# Mutating a minibinder against a Streptomyces SRPBCC protein

The target was an SRPBCC domain-containing protein from an unclassified Streptomyces, possibly just one domain of it.

Target sequence: MTTGLTRDAGWEIGVSRTLPLPPEAVWDFLVSPEGVELWLGKGVRLPAVTGATYERADGVTGEVRSCRPGDRIRVTYGPSTVQVTVSAARSGDGAVLRFHQERLADAEERERRRAHWKAVVAEVESALGVDRGRE

Starting 84-residue minibinder: MANKLLTIEELNELVRDNSKLLQDEDAGMLIFLVFQQAMDSYGSKEITLQQAIDFITEKIKTAYPNNAKVYKELLEVLKKLAAQ

Here is the predicted structure of the unmutated complex.
Amino acid sequence: MTTGLTRDAGWEIGVSRTLPLPPEAVWDFLVSPEGVELWLGKGVRLPAVTGATYERADGVTGEVRSCRPGDRIRVTYGPSTVQVTVSAARSGDGAVLRFHQERLADAEERERRRAHWKAVVAEVESALGVDRGRE
Amino acid sequence: MANKLLTIEELNELVRDNSKLLQDEDAGMLIFLVFQQAMDSYGSKEITLQQAIDFITEKIKTAYPNNAKVYKELLEVLKKLAAQ
């Protein structure tokens, strides 16, 4: 029973990765057409502007709730909410990429989304030429 | 350090250097998000340790038990640092 799960509640998950790239470069990729397809789905087009909407091939829809360029963007994803954040890494030239999803229905969905965001991070690394475990 | 304005990266660095909290990826995400929420609440990209402490103290009141545990441990770390 989840009676303690109220307005601050919901299952949530996030993943992060430090990339050896400037934050601006990571951000520009994530909001580019190629980047958007990686984290929202193939064929999805979404300008990073509050109020813009999208629909995935599977029928899931969403809307940009807020965007701080170079910093973070929040979109709805069906009944859930996704936030993408890019910040400067402590080591100077690097960036920390974070995907977070909240308002998930249950723990099982939470673990599916953990696996999903880890896979998305790996695809972003590959597209940016910074794969972990390579070179 | 007591009155210094700190970025979210600097706050994370202090937590990383003074605890094991960031070794747990889920705890690390919660900590990053609560600092981000604190900064949003104060309208700033830089806050002091005391501002973070004050915000997280209020956050605990409505947090789920597992999240509240992380926030309580975080508070202990921040309070020790602020006393230095």

The starting design laid its second helix across the target's β-sheet, with binder residues M29, F32, L33 and Q36 in the middle of the interface. On either side, binder D26 paired with target R110 and R114, and binder D40 with target R68 and R72. From the first helix, binder E9 and E13 reached target S87 and R90, respectively, while binder R16 sat near the like-charged R90.

All structures and outcomes here came from computational prediction, not from experiment. Each round mutated the binder and compared the result with the best design so far, called the reference.

## Round 1: D26A

Binder D26, in helix 2, formed salt bridges with target R110 and R114. Changing it to alanine gave a far poorer predicted binder. The variant could not be placed on the target with confidence. A methyl group offers arginines neither charge nor hydrogen bonds, so the mutation probably removed an anchor.

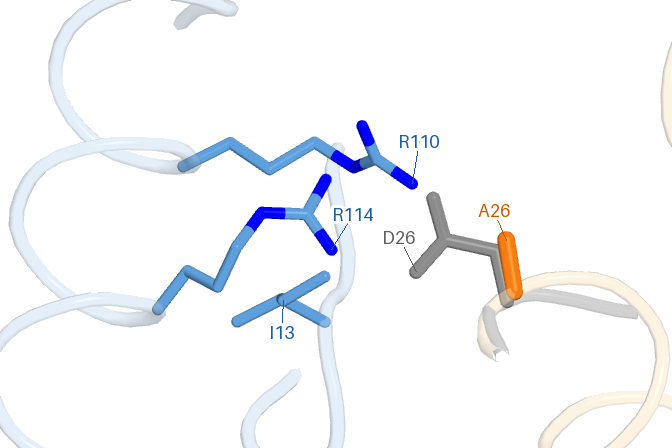
D26A laid onto the reference pose near target I13, R110 and R114, with the old side chain gray, the new one orange and target residues blue. Throughout, dashed lines are the polar contacts of just the one model drawn; the description keeps to bonds found in a majority of the models.

## Round 2: D26N

The same aspartate, paired with target R110 and R114, became asparagine. This too was a far poorer predicted binder, with no reliable pose. Asparagine has almost the same shape but is neutral, which suggests that the charge was part of what the arginines needed.

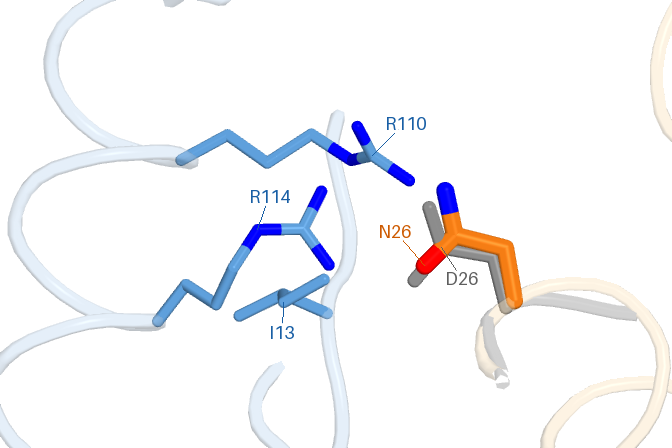
D26N overlaid on the reference pose, with target I13, R110 and R114.

## Round 3: K45R

Binder K45, a loop residue with no consistent target contact, was changed to arginine. The variant was about as good a predicted binder as the reference, which stayed in place. R45 made a salt bridge with target D71 but also approached target R68, so attraction and repulsion may have cancelled.

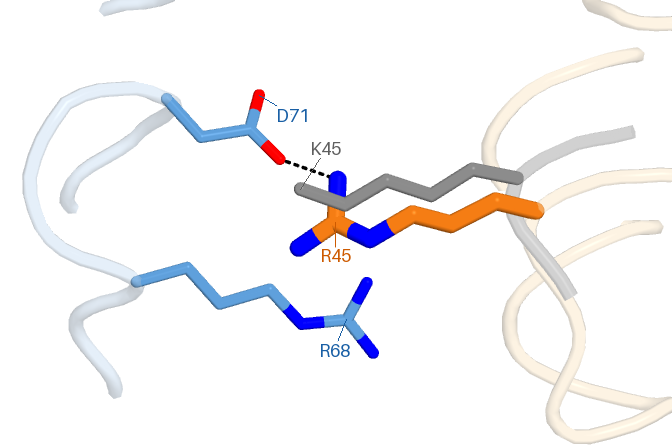
K45R beside target R68 and D71.

## Round 4: F32L

In helix 2, binder F32 rested against target T85 and R98. With leucine there, the design was a far poorer predicted binder. No dependable pose emerged. Leucine is hydrophobic too, but it likely could not replace a flat ring lying against the sheet and an arginine side chain.

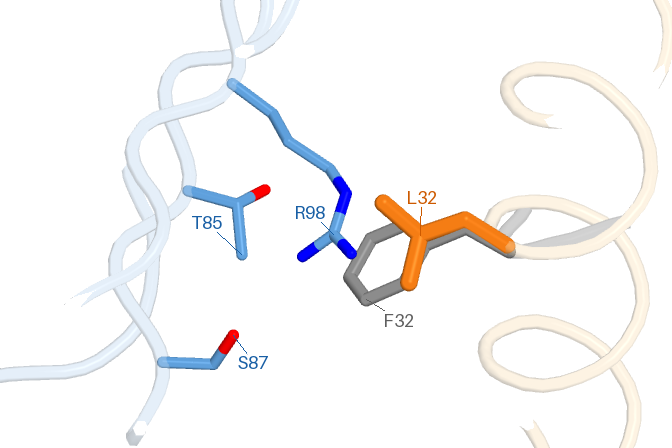
F32L superimposed on the reference pose, with target T85, S87 and R98.

## Round 5: Q36N

Binder Q36, a turn further along, lay against target R72 and hydrogen-bonded to target Q83. Shortening it to asparagine produced a far poorer predicted binder. N36 hydrogen-bonded to R72, but the Q83 bond was gone and the pose moved. The amide apparently needed glutamine's extra carbon to reach across this part of the sheet.

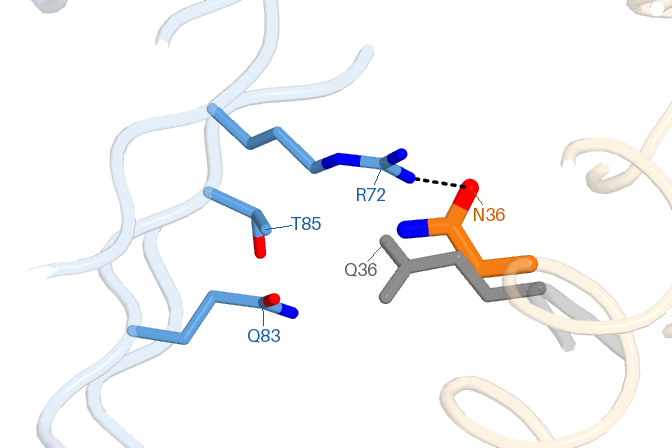
Q36N with target R72, Q83 and T85.

## Round 6: N12M

Binder N12, in helix 1, had no regular contact with the target and was replaced by methionine. The result was a better predicted binder, and it became the reference.

M12 itself only grazed target R98, but its surroundings changed. Binder E9 gained a salt bridge with R98 and packed against target S87 and R90, while binder R16 no longer sat close to R90. The methionine may have helped indirectly, by settling helix 1 into a more favorable position.

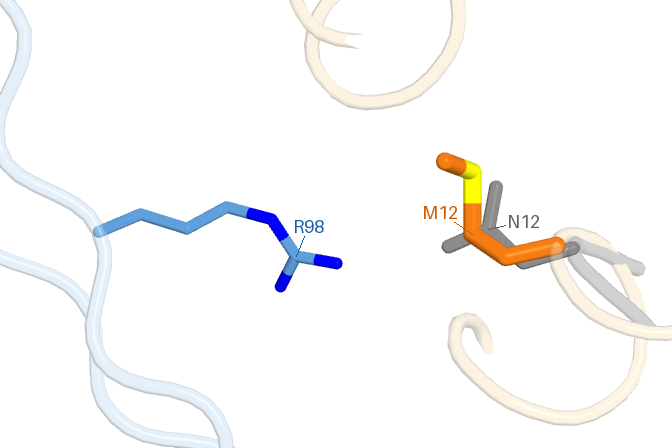
N12M next to target R98.

## Round 7: N66D

Binder N66, in helix 4, lay against target M1, T2 and T3 and hydrogen-bonded to the T2 backbone. Aspartate here made a better predicted binder, so N66D joined N12M in the reference.

The residue's contacts were unchanged and do not explain the gain. One possibility is that a negative charge suits the target's N-terminus, with its amino group and exposed backbone NH groups.

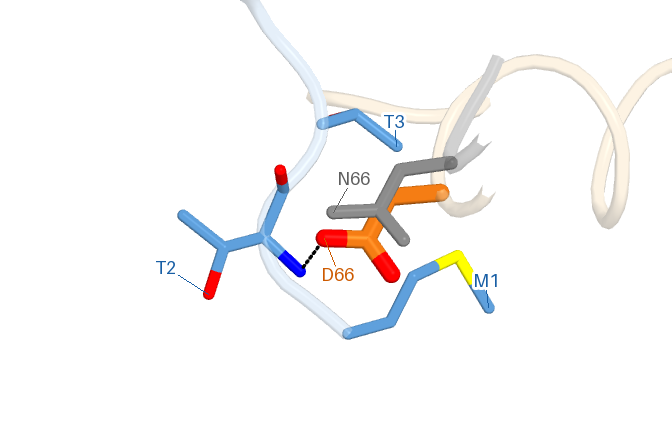
N66D alongside target M1, T2 and T3.

## Round 8: L75I

Binder L75, also in helix 4, made no lasting target contact. Swapping in isoleucine left an essentially equal predicted binder, and the mutation was not kept. I75 did not engage the target either, as might be expected of a conservative change away from the interface.

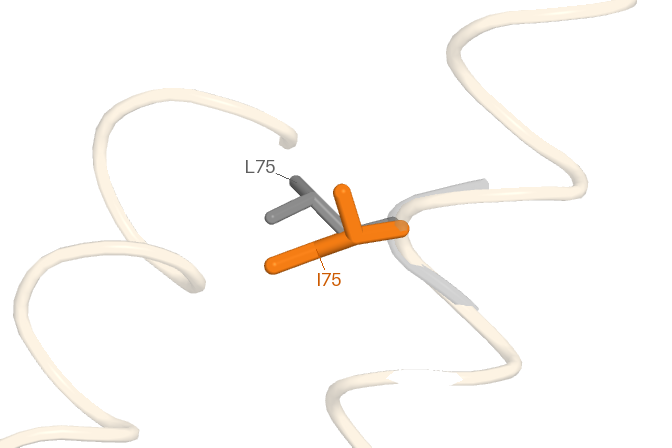
L75I, with no target residue near enough to be drawn.

## Round 9: F32Y

The binder's F32 ring, packed against target T85 and R98, received a hydroxyl by mutation to tyrosine. As a predicted binder, the variant was on a par with the reference and did not replace it. Y32 still packed against R98 and hydrogen-bonded to T85, and binder E25 gained a salt bridge with target K118. Keeping the aromatic ring seemed to be what counted, since the new polar contacts brought no clear benefit.

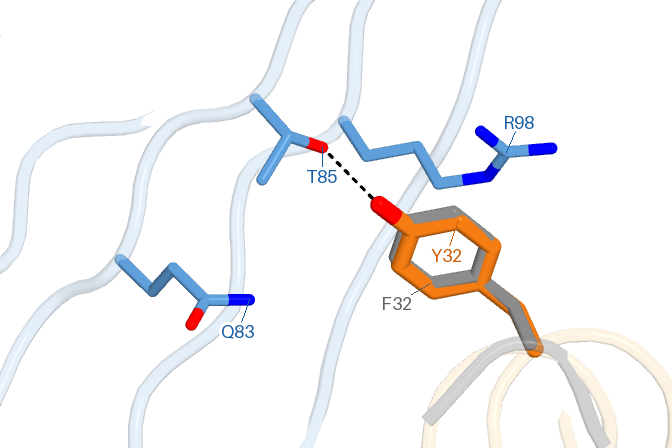
F32Y among target Q83, T85 and R98.

## Round 10: D26E

Binder D26, the partner of target R110 and R114, was lengthened to glutamate. A far poorer predicted binder resulted. E26 kept both salt bridges, but the pose shifted: binder E9 lost its packing against target S87 and R90, and binder E10 its packing against R90. The longer side chain probably could pair with the arginines only by displacing the binder, so length mattered as well as charge.

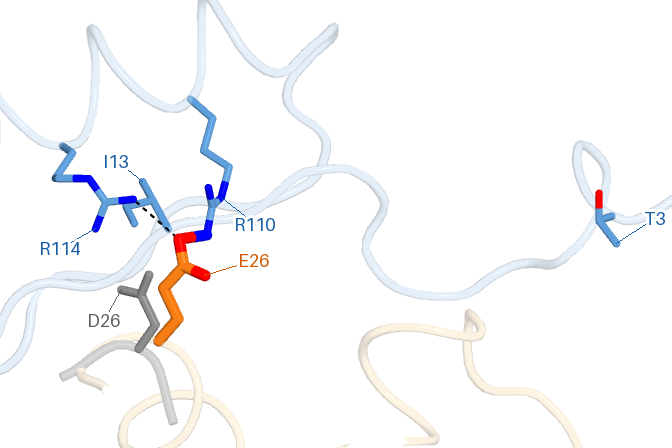
D26E with target T3, I13, R110 and R114.

## Round 11: F32L

Leucine again replaced binder F32, which packed against target T85 and R98, this time with N12M and N66D present. Once more the variant was a far poorer predicted binder. Its placement was uncertain, suggesting that the gains elsewhere could not make up for the missing ring.

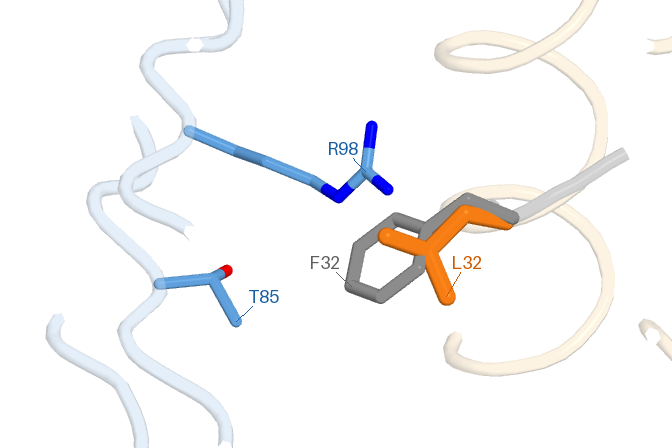
F32L near target T85 and R98.

## Round 12: D66E

Binder D66, which lay along target M1 to T3 and hydrogen-bonded to the T2 backbone, became glutamate. It was neither a better nor a poorer predicted binder to any clear degree, so D66 stayed. E66 retained the packing but not the hydrogen bond. That fits the idea that charge mattered more here than that particular bond, perhaps because a chain end can adjust to a longer side chain.

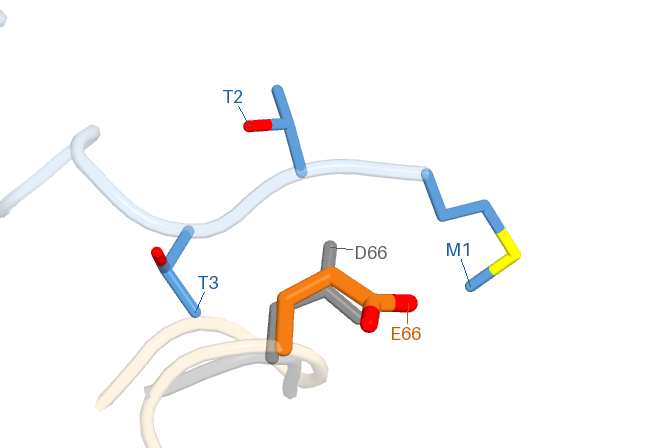
D66E against target M1, T2 and T3.

## Round 13: D26N

Binder D26, still salt-bridged to target R110 and R114, was changed to asparagine in the updated reference. The outcome was a far poorer predicted binder. N26 managed only a hydrogen bond to R110. Other contacts also disappeared: binder E10's salt bridge with target R90, binder M29's packing against target V15, and binder T62's backbone hydrogen bond to target R7. The short, charged aspartate seemed to steady much of the interface.

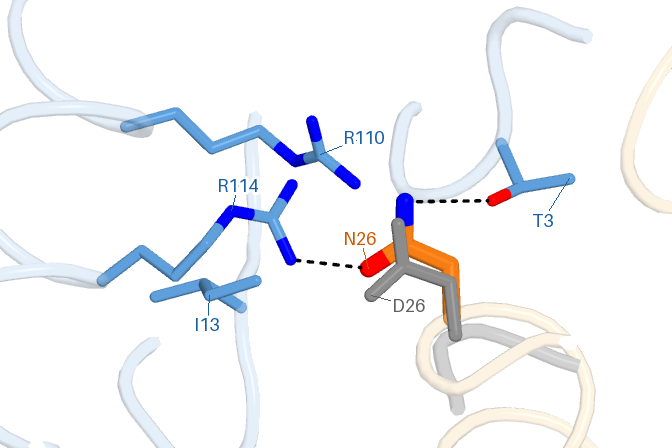
D26N with target T3, I13, R110 and R114.

## Round 14: D40Y

Further along helix 2, binder D40 formed salt bridges with target R68 and R72. Tyrosine in its place gave a far poorer predicted binder. Y40 merely brushed the arginines, and binder D66 lost its packing against target T3. A bulky neutral ring was presumably no substitute for a carboxylate on this positive patch.

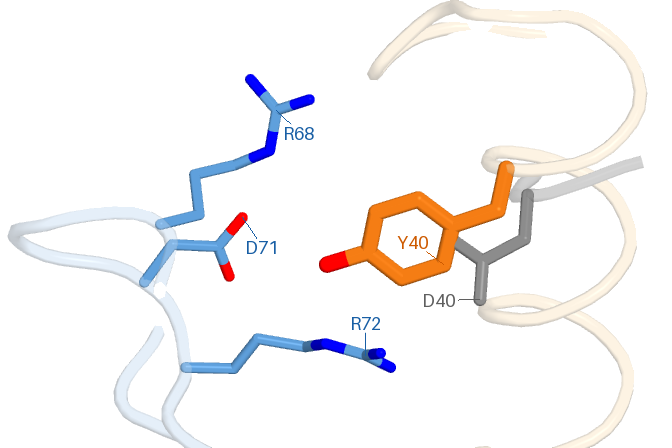
D40Y near target R68, D71 and R72.

## Round 15: F32M

Methionine was tried in place of binder F32, the ring against target T85 and R98. The variant came out a far poorer predicted binder, with no trustworthy pose. Since flexible methionine fared like leucine while tyrosine was tolerated, the site appeared to need an aromatic side chain, not just a hydrophobic one.

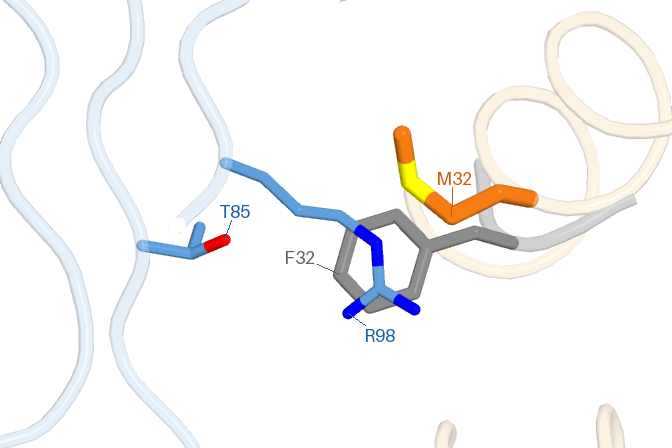
F32M beside target T85 and R98.

## Round 16: D66I

Binder D66, with its packing along target M1 to T3 and its hydrogen bond to the T2 backbone, was mutated to isoleucine. That made a poorer predicted binder. I66 had no persistent target contact, and neighboring binder N67 lost its hydrogen bond to the backbone of target G4. A branched, nonpolar side chain was probably ill suited to holding this stretch of exposed backbone.

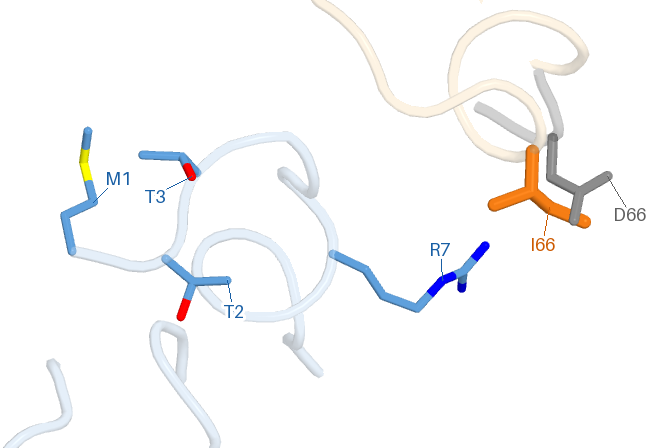
D66I with target M1, T2, T3 and R7.

## Round 17: E9K

In helix 1, binder E9 hydrogen-bonded to target S87, packed against S87 and R90, and formed a salt bridge with target R98. Reversing its charge with lysine yielded a far poorer predicted binder.

K9 kept only the packing against R90, and the pose changed. Binder E10 and E13 lost their salt bridges with R90, E10 also lost its packing there, and binder R16 again lay near that arginine. A positive charge among the target's arginines likely pushed helix 1 out of position.

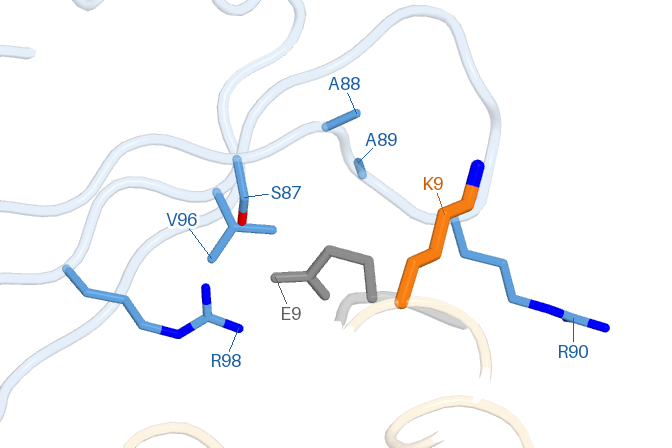
E9K with target S87, A88, A89, R90, V96 and R98.

## Round 18: E25D

Binder E25, in helix 2, made only glancing contact with target K118. Shortening it to aspartate gave a comparable predicted binder, and the reference was retained. D25 had no regular target contact, so the link to K118 probably contributed little.

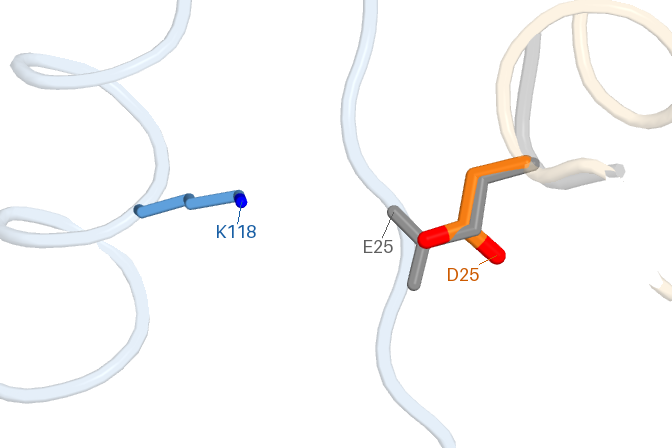
E25D near target K118.

## The final design and what the target wants

The best design carried N12M and N66D. It was a far better predicted binder than the starting design, and its interface was modelled with confidence.

Final sequence: MANKLLTIEELMELVRDNSKLLQDEDAGMLIFLVFQQAMDSYGSKEITLQQAIDFITEKIKTAYPDNAKVYKELLEVLKKLAAQ

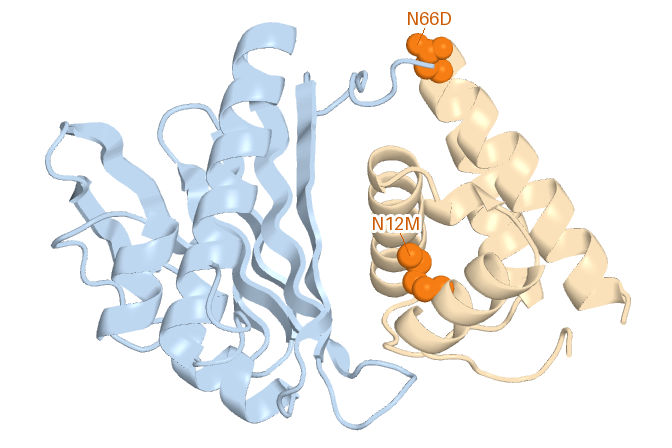
The final complex, with the target pale blue, the binder pale orange and the side chains that differ from the start shown as orange spheres.

The predictions favored acidic binder residues facing the target's arginines: D26 at R110 and R114, D40 at R68 and R72, and E9, supported by E10 and E13, around R90 and R98. Position 26 was strict, with aspartate preferred over both neutral side chains and the longer glutamate.

On the sheet, they favored an aromatic ring, phenylalanine or tyrosine, at binder position 32, and the reach of glutamine at 36. Binder M29 and L33 packed nearby against target H100 but were not varied. At the edges, methionine was favored at binder position 12, and either acid at 66, beside the target's N-terminus. That last contact might differ if the natural protein extends beyond the sequence shown.

Conservative changes at binder positions 25, 45 and 75 made little predicted difference. By these predictions, the things to avoid are a positive charge at 9, a change of length or charge at 26, a nonaromatic residue at 32, a shorter amide at 36, a bulky neutral residue at 40 and a nonpolar one at 66.